Engineer: The target is an AsnC family transcriptional regulator from Robiginitomaculum sp., possibly just one domain of it.

Target sequence: MSAALDKLDVKILDVIQHDASLNSKSIGERVGLSSSPCYRRIKRMEDDGIVEQRVARLSRRDLGFRFGAFVEIKLKQPNYNNIIMFELAMLALPEVLLCRGVSGDVDFILHVVTLELSQFDVFLHSNILSMDIVSGVSSRVIVRCTKDSVVLPLKYIDV

The starting design is an 80-residue minibinder: SRRARETALLEEAARRLLRLYRLIGKKPSSKKRREAEERFDNLLKQFANLVEAVEENPRGVEAKLRKFEAEIDKEAKRVR

Predicted starting complex, target first:
């Protein structure tokens, strides 16, 4: 671990990752610190990059994003330029929530969300299938979302 | 948050680079087009380095990202 974390730091991180809206006083009460030392620990971890961001998670369902798919991508030639061009294109597309380079038979896996199936079809044809560097596209429609967590299992960190 | 701002800057840079790529591709084949393609390749390498730096640099790279966006804009004006 490049940053020197202690057990209290890990307890603070566990609280924050479940509810980032809590102030330093409330976090301190949960981990056994007063407000000032709790704030300083949080600030240090933010400055060190351990706490990357604080953002709200929105309900896709309640906002009408009813269609989701994992999309497998095979590039014609997965050389450096083609990989970067594909990543650049995915970074530009707000429908793409995740773009992961993977090992195996395909080169990338995307997580794509749209309001409905017809929008997903248009998305694929306009943005993915139109790319000269892409040789294969396979969509896996998400039919059930049992778990979608950003919570890290902090108990495995050796501090 | 720094990470959120840097991610947004990367996404904006990616959109600008993609527009530049398409603009260059619409030009007829010429020495000027080939020179623009070479400069674009250098921008693409810079972009790849910035993607890596956002993920790996705990102190952030926001100033570099803003400079890079300006560089893309200058190139887009040159190509037009």
């Amino acid at each position: 671990m490049s940053a020197a974390l202690d057990k209290l730091d890990v307890k603070i991180l566990d609280v924050i990752q479940h509810d980032a809206s809590l102030n330093s006083k409330s976090i301190g009460e949960r981990v056994g610190l007063s407000s000032s030392p709790c704030y300083r620990r949080i600030k240090r971890m933010e400055d060190d990059g351990i706490v990357e961001q604080r953002v709200a998670r929105l309900s896709r369902r309640d906002l009408g994003f009813r269609f989701g798919a994992f999309v497998e991508i095979k590039l014609k030639q997965p050389n450096y330029n083609n990989i970067i061009m594909f990543e650049l294109a995915m970074l530009a597309l707000p429908e793409v929530l995740l773009c992961r380079g993977v090992s195996g038979d395909v080169d990338f896996i995307l997580h794509v969300v749209t309001l409905e199936l017809s929008q997903f079809d248009v998305f694929l044809h306009s943005n993915i299938l139109s790319m000269d560097i892409v040789s294969g596209v396979s969509s896996r429609v998400i039919v059930r979302c049992t778990k979608d967590s950003v919570v890290l299992p902090l108990k495995y960190i050796d501090v | 948050s720094r990470r959120a701002r840097e991610t947004a800057l990367l996404e904006e840079a990616a959109r600008r680079l993609l527009r530049l790529y398409r603009l260059i591709g619409k030009k007829p084949s010429s020495k000027k087009r080939r020179e623009a393609e070479e400069r674009f390749d250098n921008l693409l390498k810079q972009f790849a380095n910035l993607v890596e730096a956002v993920e790996e640099n705990p102190r952030g790279v926001e100033a570099k990202l803003r400079k890079f966006e300006a560089e893309i804009d200058k190139e887009a004006k040159r190509v037009r």

How does it sit?

Analyst: Every structure and outcome here is a computed prediction, with no binding measurements behind it. The binder's first two helices cover a largely hydrophobic, helical patch. From helix 1, Ala14, Leu17 and Leu18 meet target Leu88, with Ala14 also reaching target Leu91. Binder Arg15 rests on target Ala92, and Tyr21 on target Met85. From helix 2, Phe40, Leu44, Phe47 and Ala48 together cover target Ile84, Met85, Leu88 and Leu91. At the binder's N-terminus, Ser1 hydrogen-bonds to the backbone of target Glu52, a loop residue, while Arg3 forms a salt bridge with its side chain.

Engineer: I'm tempted to drop the step that changes binder Glu11 to Asn and Leu44 to Glu. Would I miss a better binder?

Analyst: No, predicted binding falls sharply, and no reliable pose emerges. Glu11 only grazes target Leu91, but Leu44 lies against target Ile84 and Met85. Burying a carboxylate there is probably costly, though the two mutations aren't separated.

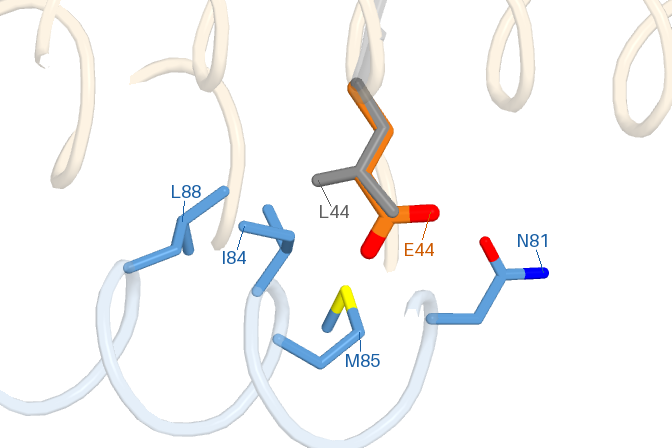
Leu44 to Glu, overlaid on the earlier pose near target Asn81, Ile84, Met85 and Leu88, with the old side chain gray, the new one orange and target residues blue. In every panel, a dashed line is a polar contact in that particular model; only those that persist from model to model count as bonds in the text.

Engineer: Label Thr7 to Lys with Asp41 to Asn as gain, loss or neutral.

Analyst: A large predicted gain, and this becomes the baseline. Neither old residue has a lasting target contact. Now Lys7 forms a salt bridge with target Glu52, and Asn41 brushes target Asn81. Binder Arg2 also gains hydrogen bonds to the backbone of target Asp47 and Asp48, as does Arg3 to target Gly49. The N-terminus seems better anchored, but the credit belongs to the pair.

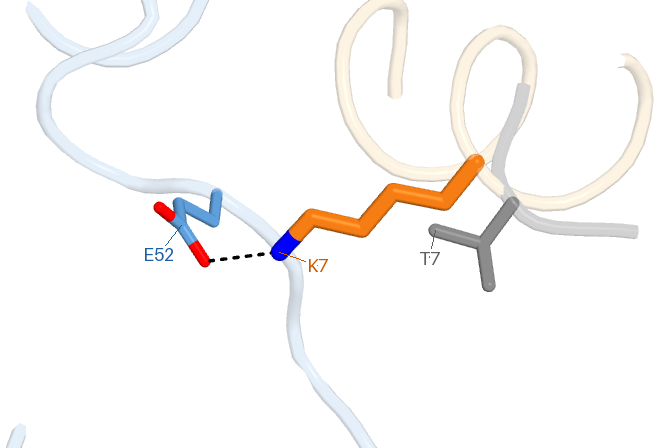
Thr7 to Lys, shown with target Glu52.

Engineer: Can you tell me how binding shifts, if at all, with Arg3 to Ile and Tyr21 to His?

Analyst: It shifts downward in the prediction. Ile3 still touches target Gly49 and Glu52, but cannot make arginine's hydrogen bond or salt bridge. Binder Arg2 and Asn57 also lose their bonds to the backbone of target Asp48. His21 keeps the contact with target Met85, so I suspect position 3.

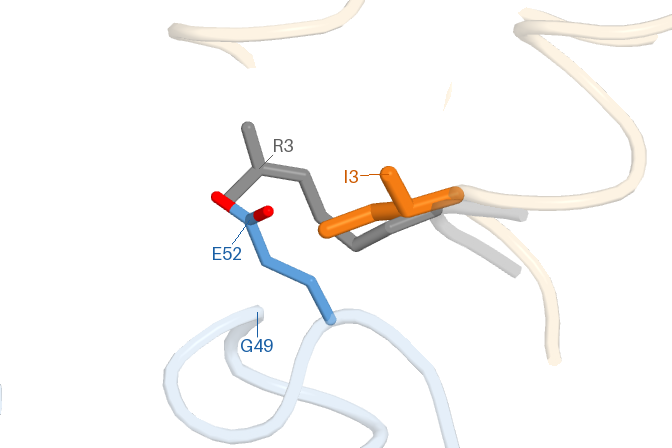
Arg3 to Ile, shown with target Gly49 and Glu52.

Engineer: Do Leu18 to Tyr and Phe47 to Leu make it bind better?

Analyst: No, it is predicted to bind far worse, with no dependable pose. In the baseline, Leu18 sits against target Leu88 and Ala89, and Phe47 covers target Leu88 and Leu91. One side chain grows while the other shrinks, both on the same patch, so this step can't assign the blame.

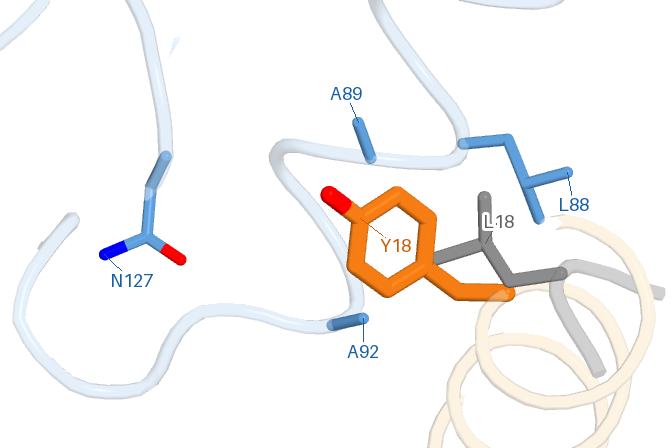
Leu18 to Tyr, shown with target Leu88, Ala89, Ala92 and Asn127.

Engineer: Any binding benefit from Arg3 to Gln?

Analyst: None, it's a large predicted liability, and the binder finds no convincing placement. Glutamine can donate hydrogen bonds, but it is shorter and uncharged. Polarity alone apparently can't replace arginine's hold on target Gly49 and Glu52.

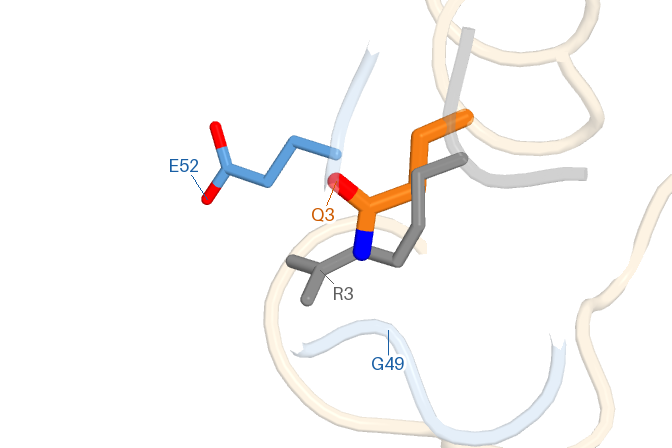
Arg3 to Gln, shown with target Gly49 and Glu52.

Engineer: Would skipping Ala4 to Tyr with Leu10 to Tyr mean missing a better binder?

Analyst: No, expected binding declines steeply, and the pose becomes uncertain. Ala4 lies just beside target Glu52 and Gln53, while Leu10 leans on target Leu91. Either site may lack room for an aromatic ring.

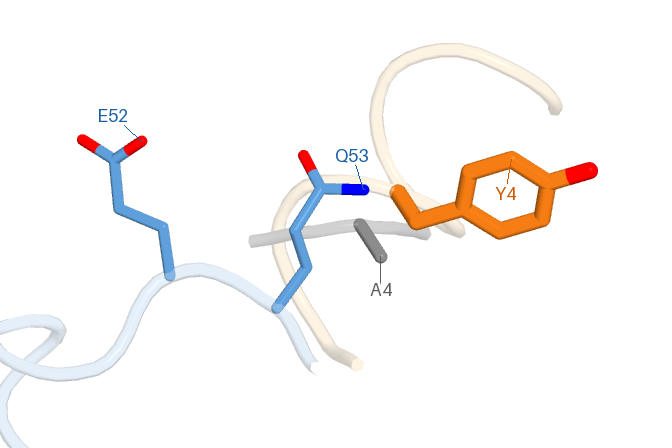
Ala4 to Tyr, shown with target Glu52 and Gln53.

Engineer: Gain, loss or neutral for Arg3 to Met, together with the binder's own Glu52 to Ala?

Analyst: A large predicted loss. Met3 touches target Glu52 without a salt bridge, and no longer holds target Gly49. Binder Arg2 and Asn57 lose their hydrogen bonds to the target backbone too. Binder position 52 has no persistent contact either way, so the missing arginine is the likelier cause, though an indirect effect of the alanine is possible.

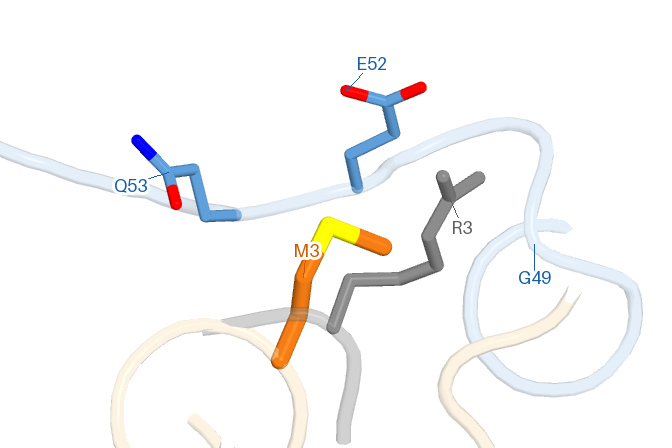
Arg3 to Met, shown with target Gly49, Glu52 and Gln53.

Engineer: How does binding shift with Ala4 to Ser and Phe47 to His?

Analyst: Far downward, by the prediction, with no trustworthy pose. Serine adds a hydroxyl near target Glu52 and Gln53. Histidine puts a smaller, polar ring where phenylalanine covers target Leu88 and Leu91. That looks the poorer match, although either mutation could contribute.

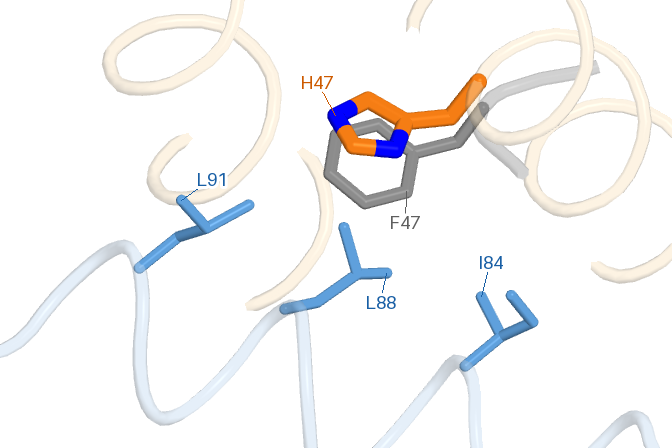
Phe47 to His, shown with target Ile84, Leu88 and Leu91.

Engineer: Does Lys7 to Ile with Ala48 to Val improve binding?

Analyst: No, modelled binding is much worse, and no clear pose forms. Isoleucine cannot keep the salt bridge to target Glu52, and valine adds bulk where Ala48 meets target Ile84. Both are also beta-branched, which helices tend to disfavor. Crowding or helix strain may matter as much as the charge.

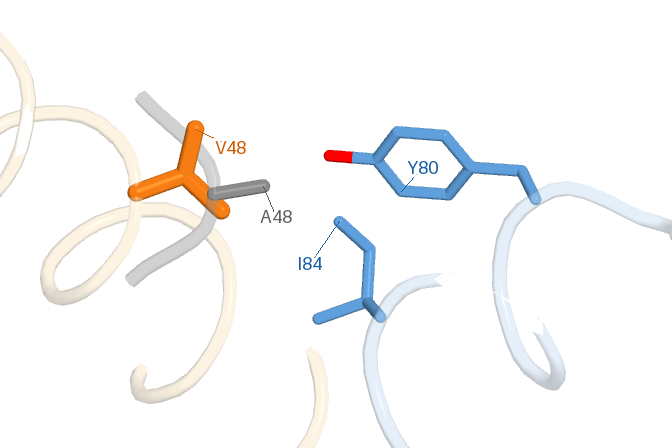
Ala48 to Val, shown with target Tyr80 and Ile84.

Engineer: Any benefit from Arg3 to Ile by itself?

Analyst: None, it's predicted to weaken binding. Isoleucine again rests on target Gly49 and Glu52 without the polar bonds. Binder Arg2 lets go of target Asp47 and Asp48, and Asn57 of target Asp48. So this mutation does harm without His21, and Arg3 seems to hold other binder residues in place. The contacts don't explain why isoleucine fares less badly than glutamine.

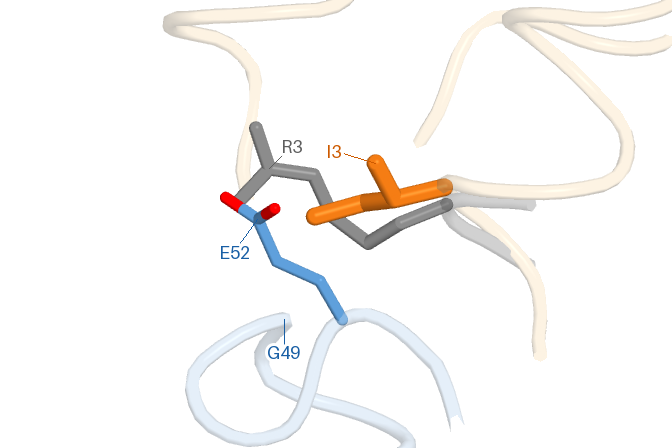
Arg3 to Ile, shown with target Gly49 and Glu52.

Engineer: If I drop Lys7 to Gln with Glu71 to Ala, do I miss a better binder?

Analyst: No, it is expected to bind about the same, so the baseline stays. Gln7 gives up the salt bridge with target Glu52 and merely skims target Leu91. Binder Arg2 loses its bond to target Asp48, and Arg3 its contact with target Gly49. Position 71, on helix 3, stays clear of the target. The contacts don't account for the even result, but the Lys7 salt bridge appears dispensable, at least alongside Ala71.

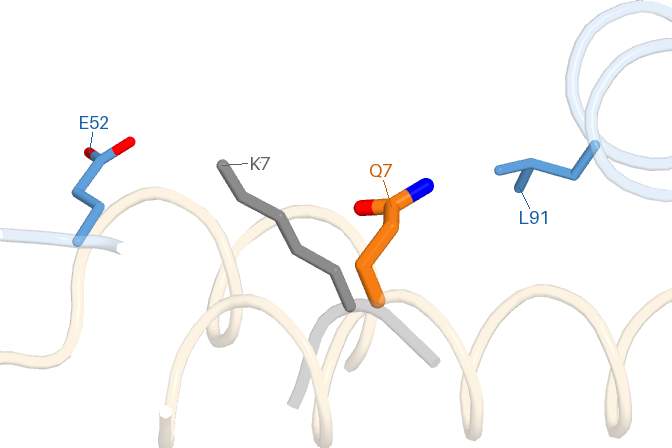
Lys7 to Gln, shown with target Glu52 and Leu91.

Engineer: How would you label Val51 to Leu?

Analyst: A predicted gain, and the new baseline. Binder Val51 hardly reaches target Leu91, whereas leucine settles against target Glu87. Its extra length probably extends the packing at the patch's edge, since even glutamate has a nonpolar stem. Leucine also suits a helix better.

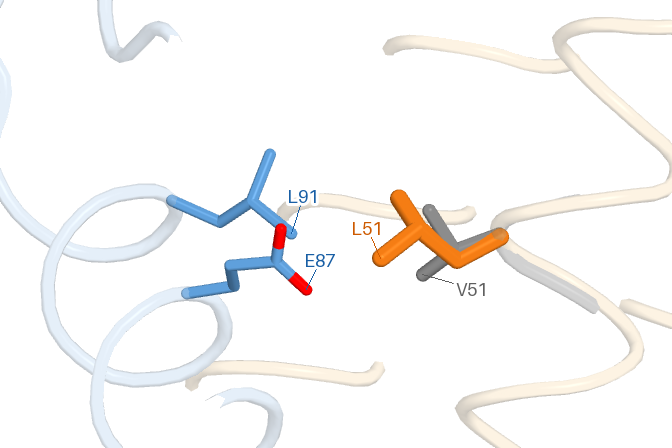
Val51 to Leu, shown with target Glu87 and Leu91.

Engineer: Which way, if any, does binding shift with Leu18 to Tyr and Pro58 to Arg?

Analyst: Upward in the prediction, and both mutations join the baseline. Tyr18 keeps target Leu88 and Ala89 and adds target Met85, although binder Leu10 comes off target Leu91 and Ala14 off target Leu88. The ring's wider coverage may help. Position 58 makes no regular target contact, but replacing a loop proline could matter indirectly. Since Tyr18 can be accommodated, Leu47 looks the likelier problem in their earlier pairing, though the background has changed.

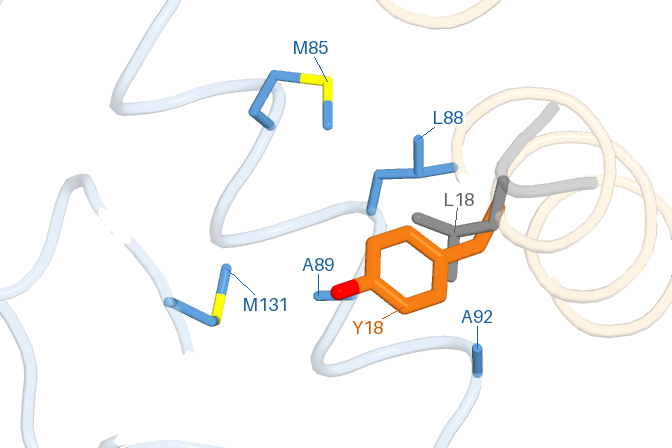
Leu18 to Tyr, shown with target Met85, Leu88, Ala89, Ala92 and Met131.

Engineer: Is binding any better with Arg15 to Lys and Phe47 to Asn?

Analyst: No, it is computed to be far worse. Lys15 still rests on target Ala92, but Asn47 abandons target Leu88 and Leu91, and the binder moves. Its Ala14 regains target Leu88, while Arg2 and Ala4 lose their hydrogen bonds to the target backbone. Every variant replacing Phe47 fares badly, which suggests the ring matters, though each carries a second mutation.

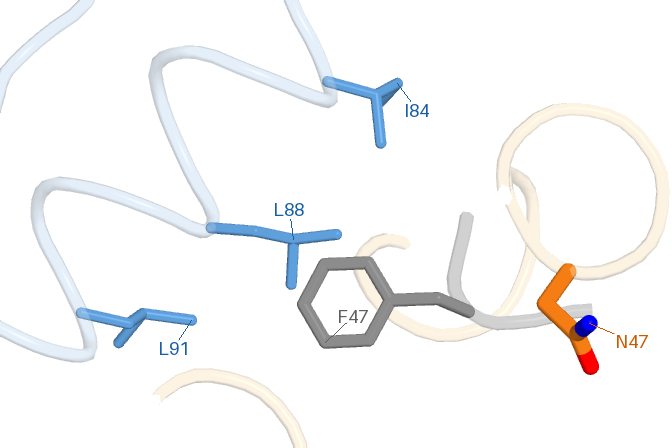
Phe47 to Asn, shown with target Ile84, Leu88 and Leu91.

Engineer: Any benefit from Tyr21 to Phe?

Analyst: No predicted benefit and no harm, so Tyr21 stays. Both rings lie against target Met85, and the hydroxyl seems to add little.

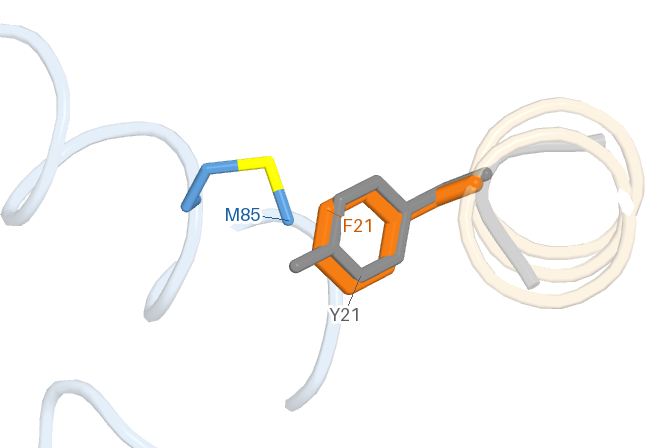
Tyr21 to Phe, shown with target Met85.

Engineer: I'm tempted to leave out Glu69 to Ile. Would that cost me a better binder?

Analyst: No, predicted binding is about level, and the baseline is unchanged. This helix 3 position doesn't engage the target with either side chain, which fits the lack of effect.

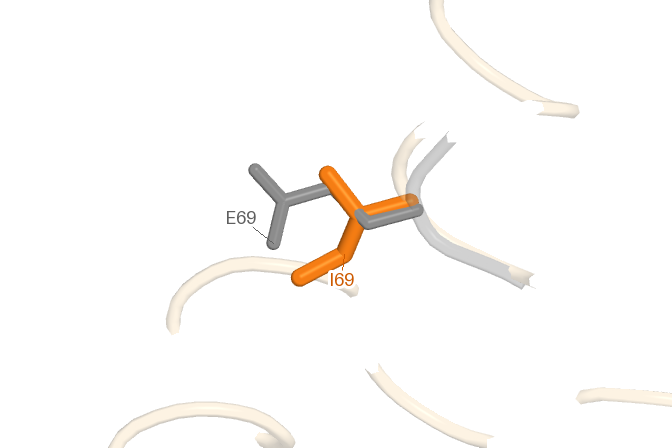
Glu69 to Ile, with no target residue near enough to draw.

Engineer: Gain, loss or neutral for Arg3 to Ile with Glu11 to Lys?

Analyst: A predicted loss. Ile3 keeps only its packing on target Gly49, and Lys11 grazes target Leu91 just as glutamate does. Binder Tyr18 picks up target Ala92, but Arg2 loses its bond to target Asp48, and Ala4 its backbone bond to target Glu52. The added lysine apparently can't make up for the arginine.

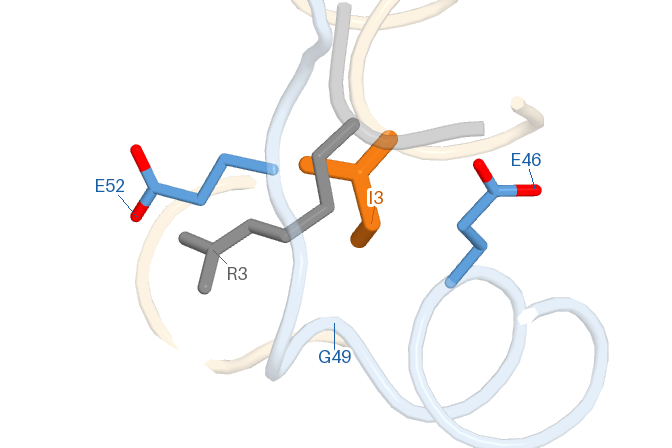
Arg3 to Ile, shown with target Glu46, Gly49 and Glu52.

Engineer: Which design comes out best overall?

Analyst: The one carrying Thr7 to Lys, Leu18 to Tyr, Asp41 to Asn, Val51 to Leu and Pro58 to Arg. It is predicted to bind far better than the start, with a confidently modelled interface.

Its sequence is: SRRAREKALLEEAARRLYRLYRLIGKKPSSKKRREAEERFNNLLKQFANLLEAVEENRRGVEAKLRKFEAEIDKEAKRVR

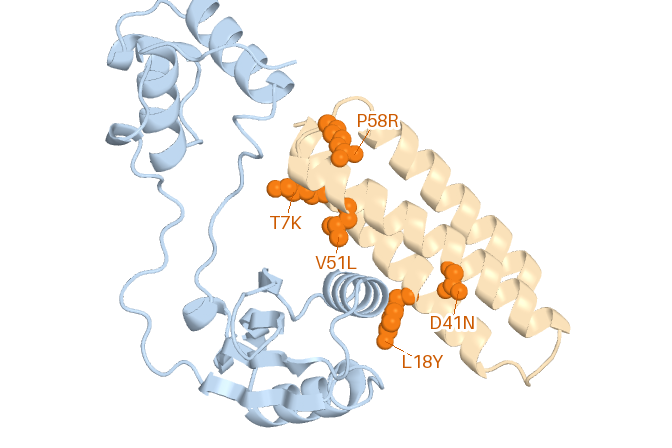
The whole final complex, with the target pale blue, the binder pale orange and the side chains that differ from the start as orange spheres.

Engineer: So what does this target want from a binder?

Analyst: The predictions favor a polar anchor combined with a hydrophobic face. The anchor grips the target from Asp47 to Gln53, largely through its backbone, using binder Ser1, Arg2, Arg3, Ala4 and Asn57. Arginine at position 3 is the clearest preference, pairing with target Glu52 and outdoing every replacement tried. Binder Lys7 reaches the same glutamate but seems more negotiable.

On the face, they favor binder Phe47 over target Leu88 and Leu91, Leu44 over target Ile84 and Met85, and leucine rather than valine at 51, against target Glu87. Tyrosine fits at binder position 18, and either tyrosine or phenylalanine serves at 21, beside target Met85.

Avoid removing Arg3. On the weaker evidence of paired mutations, also avoid a smaller or polar residue at binder position 47, a charge at 44, and extra bulk at 4, 10 or 48. The mutations tried on helix 3 offer no predicted gain.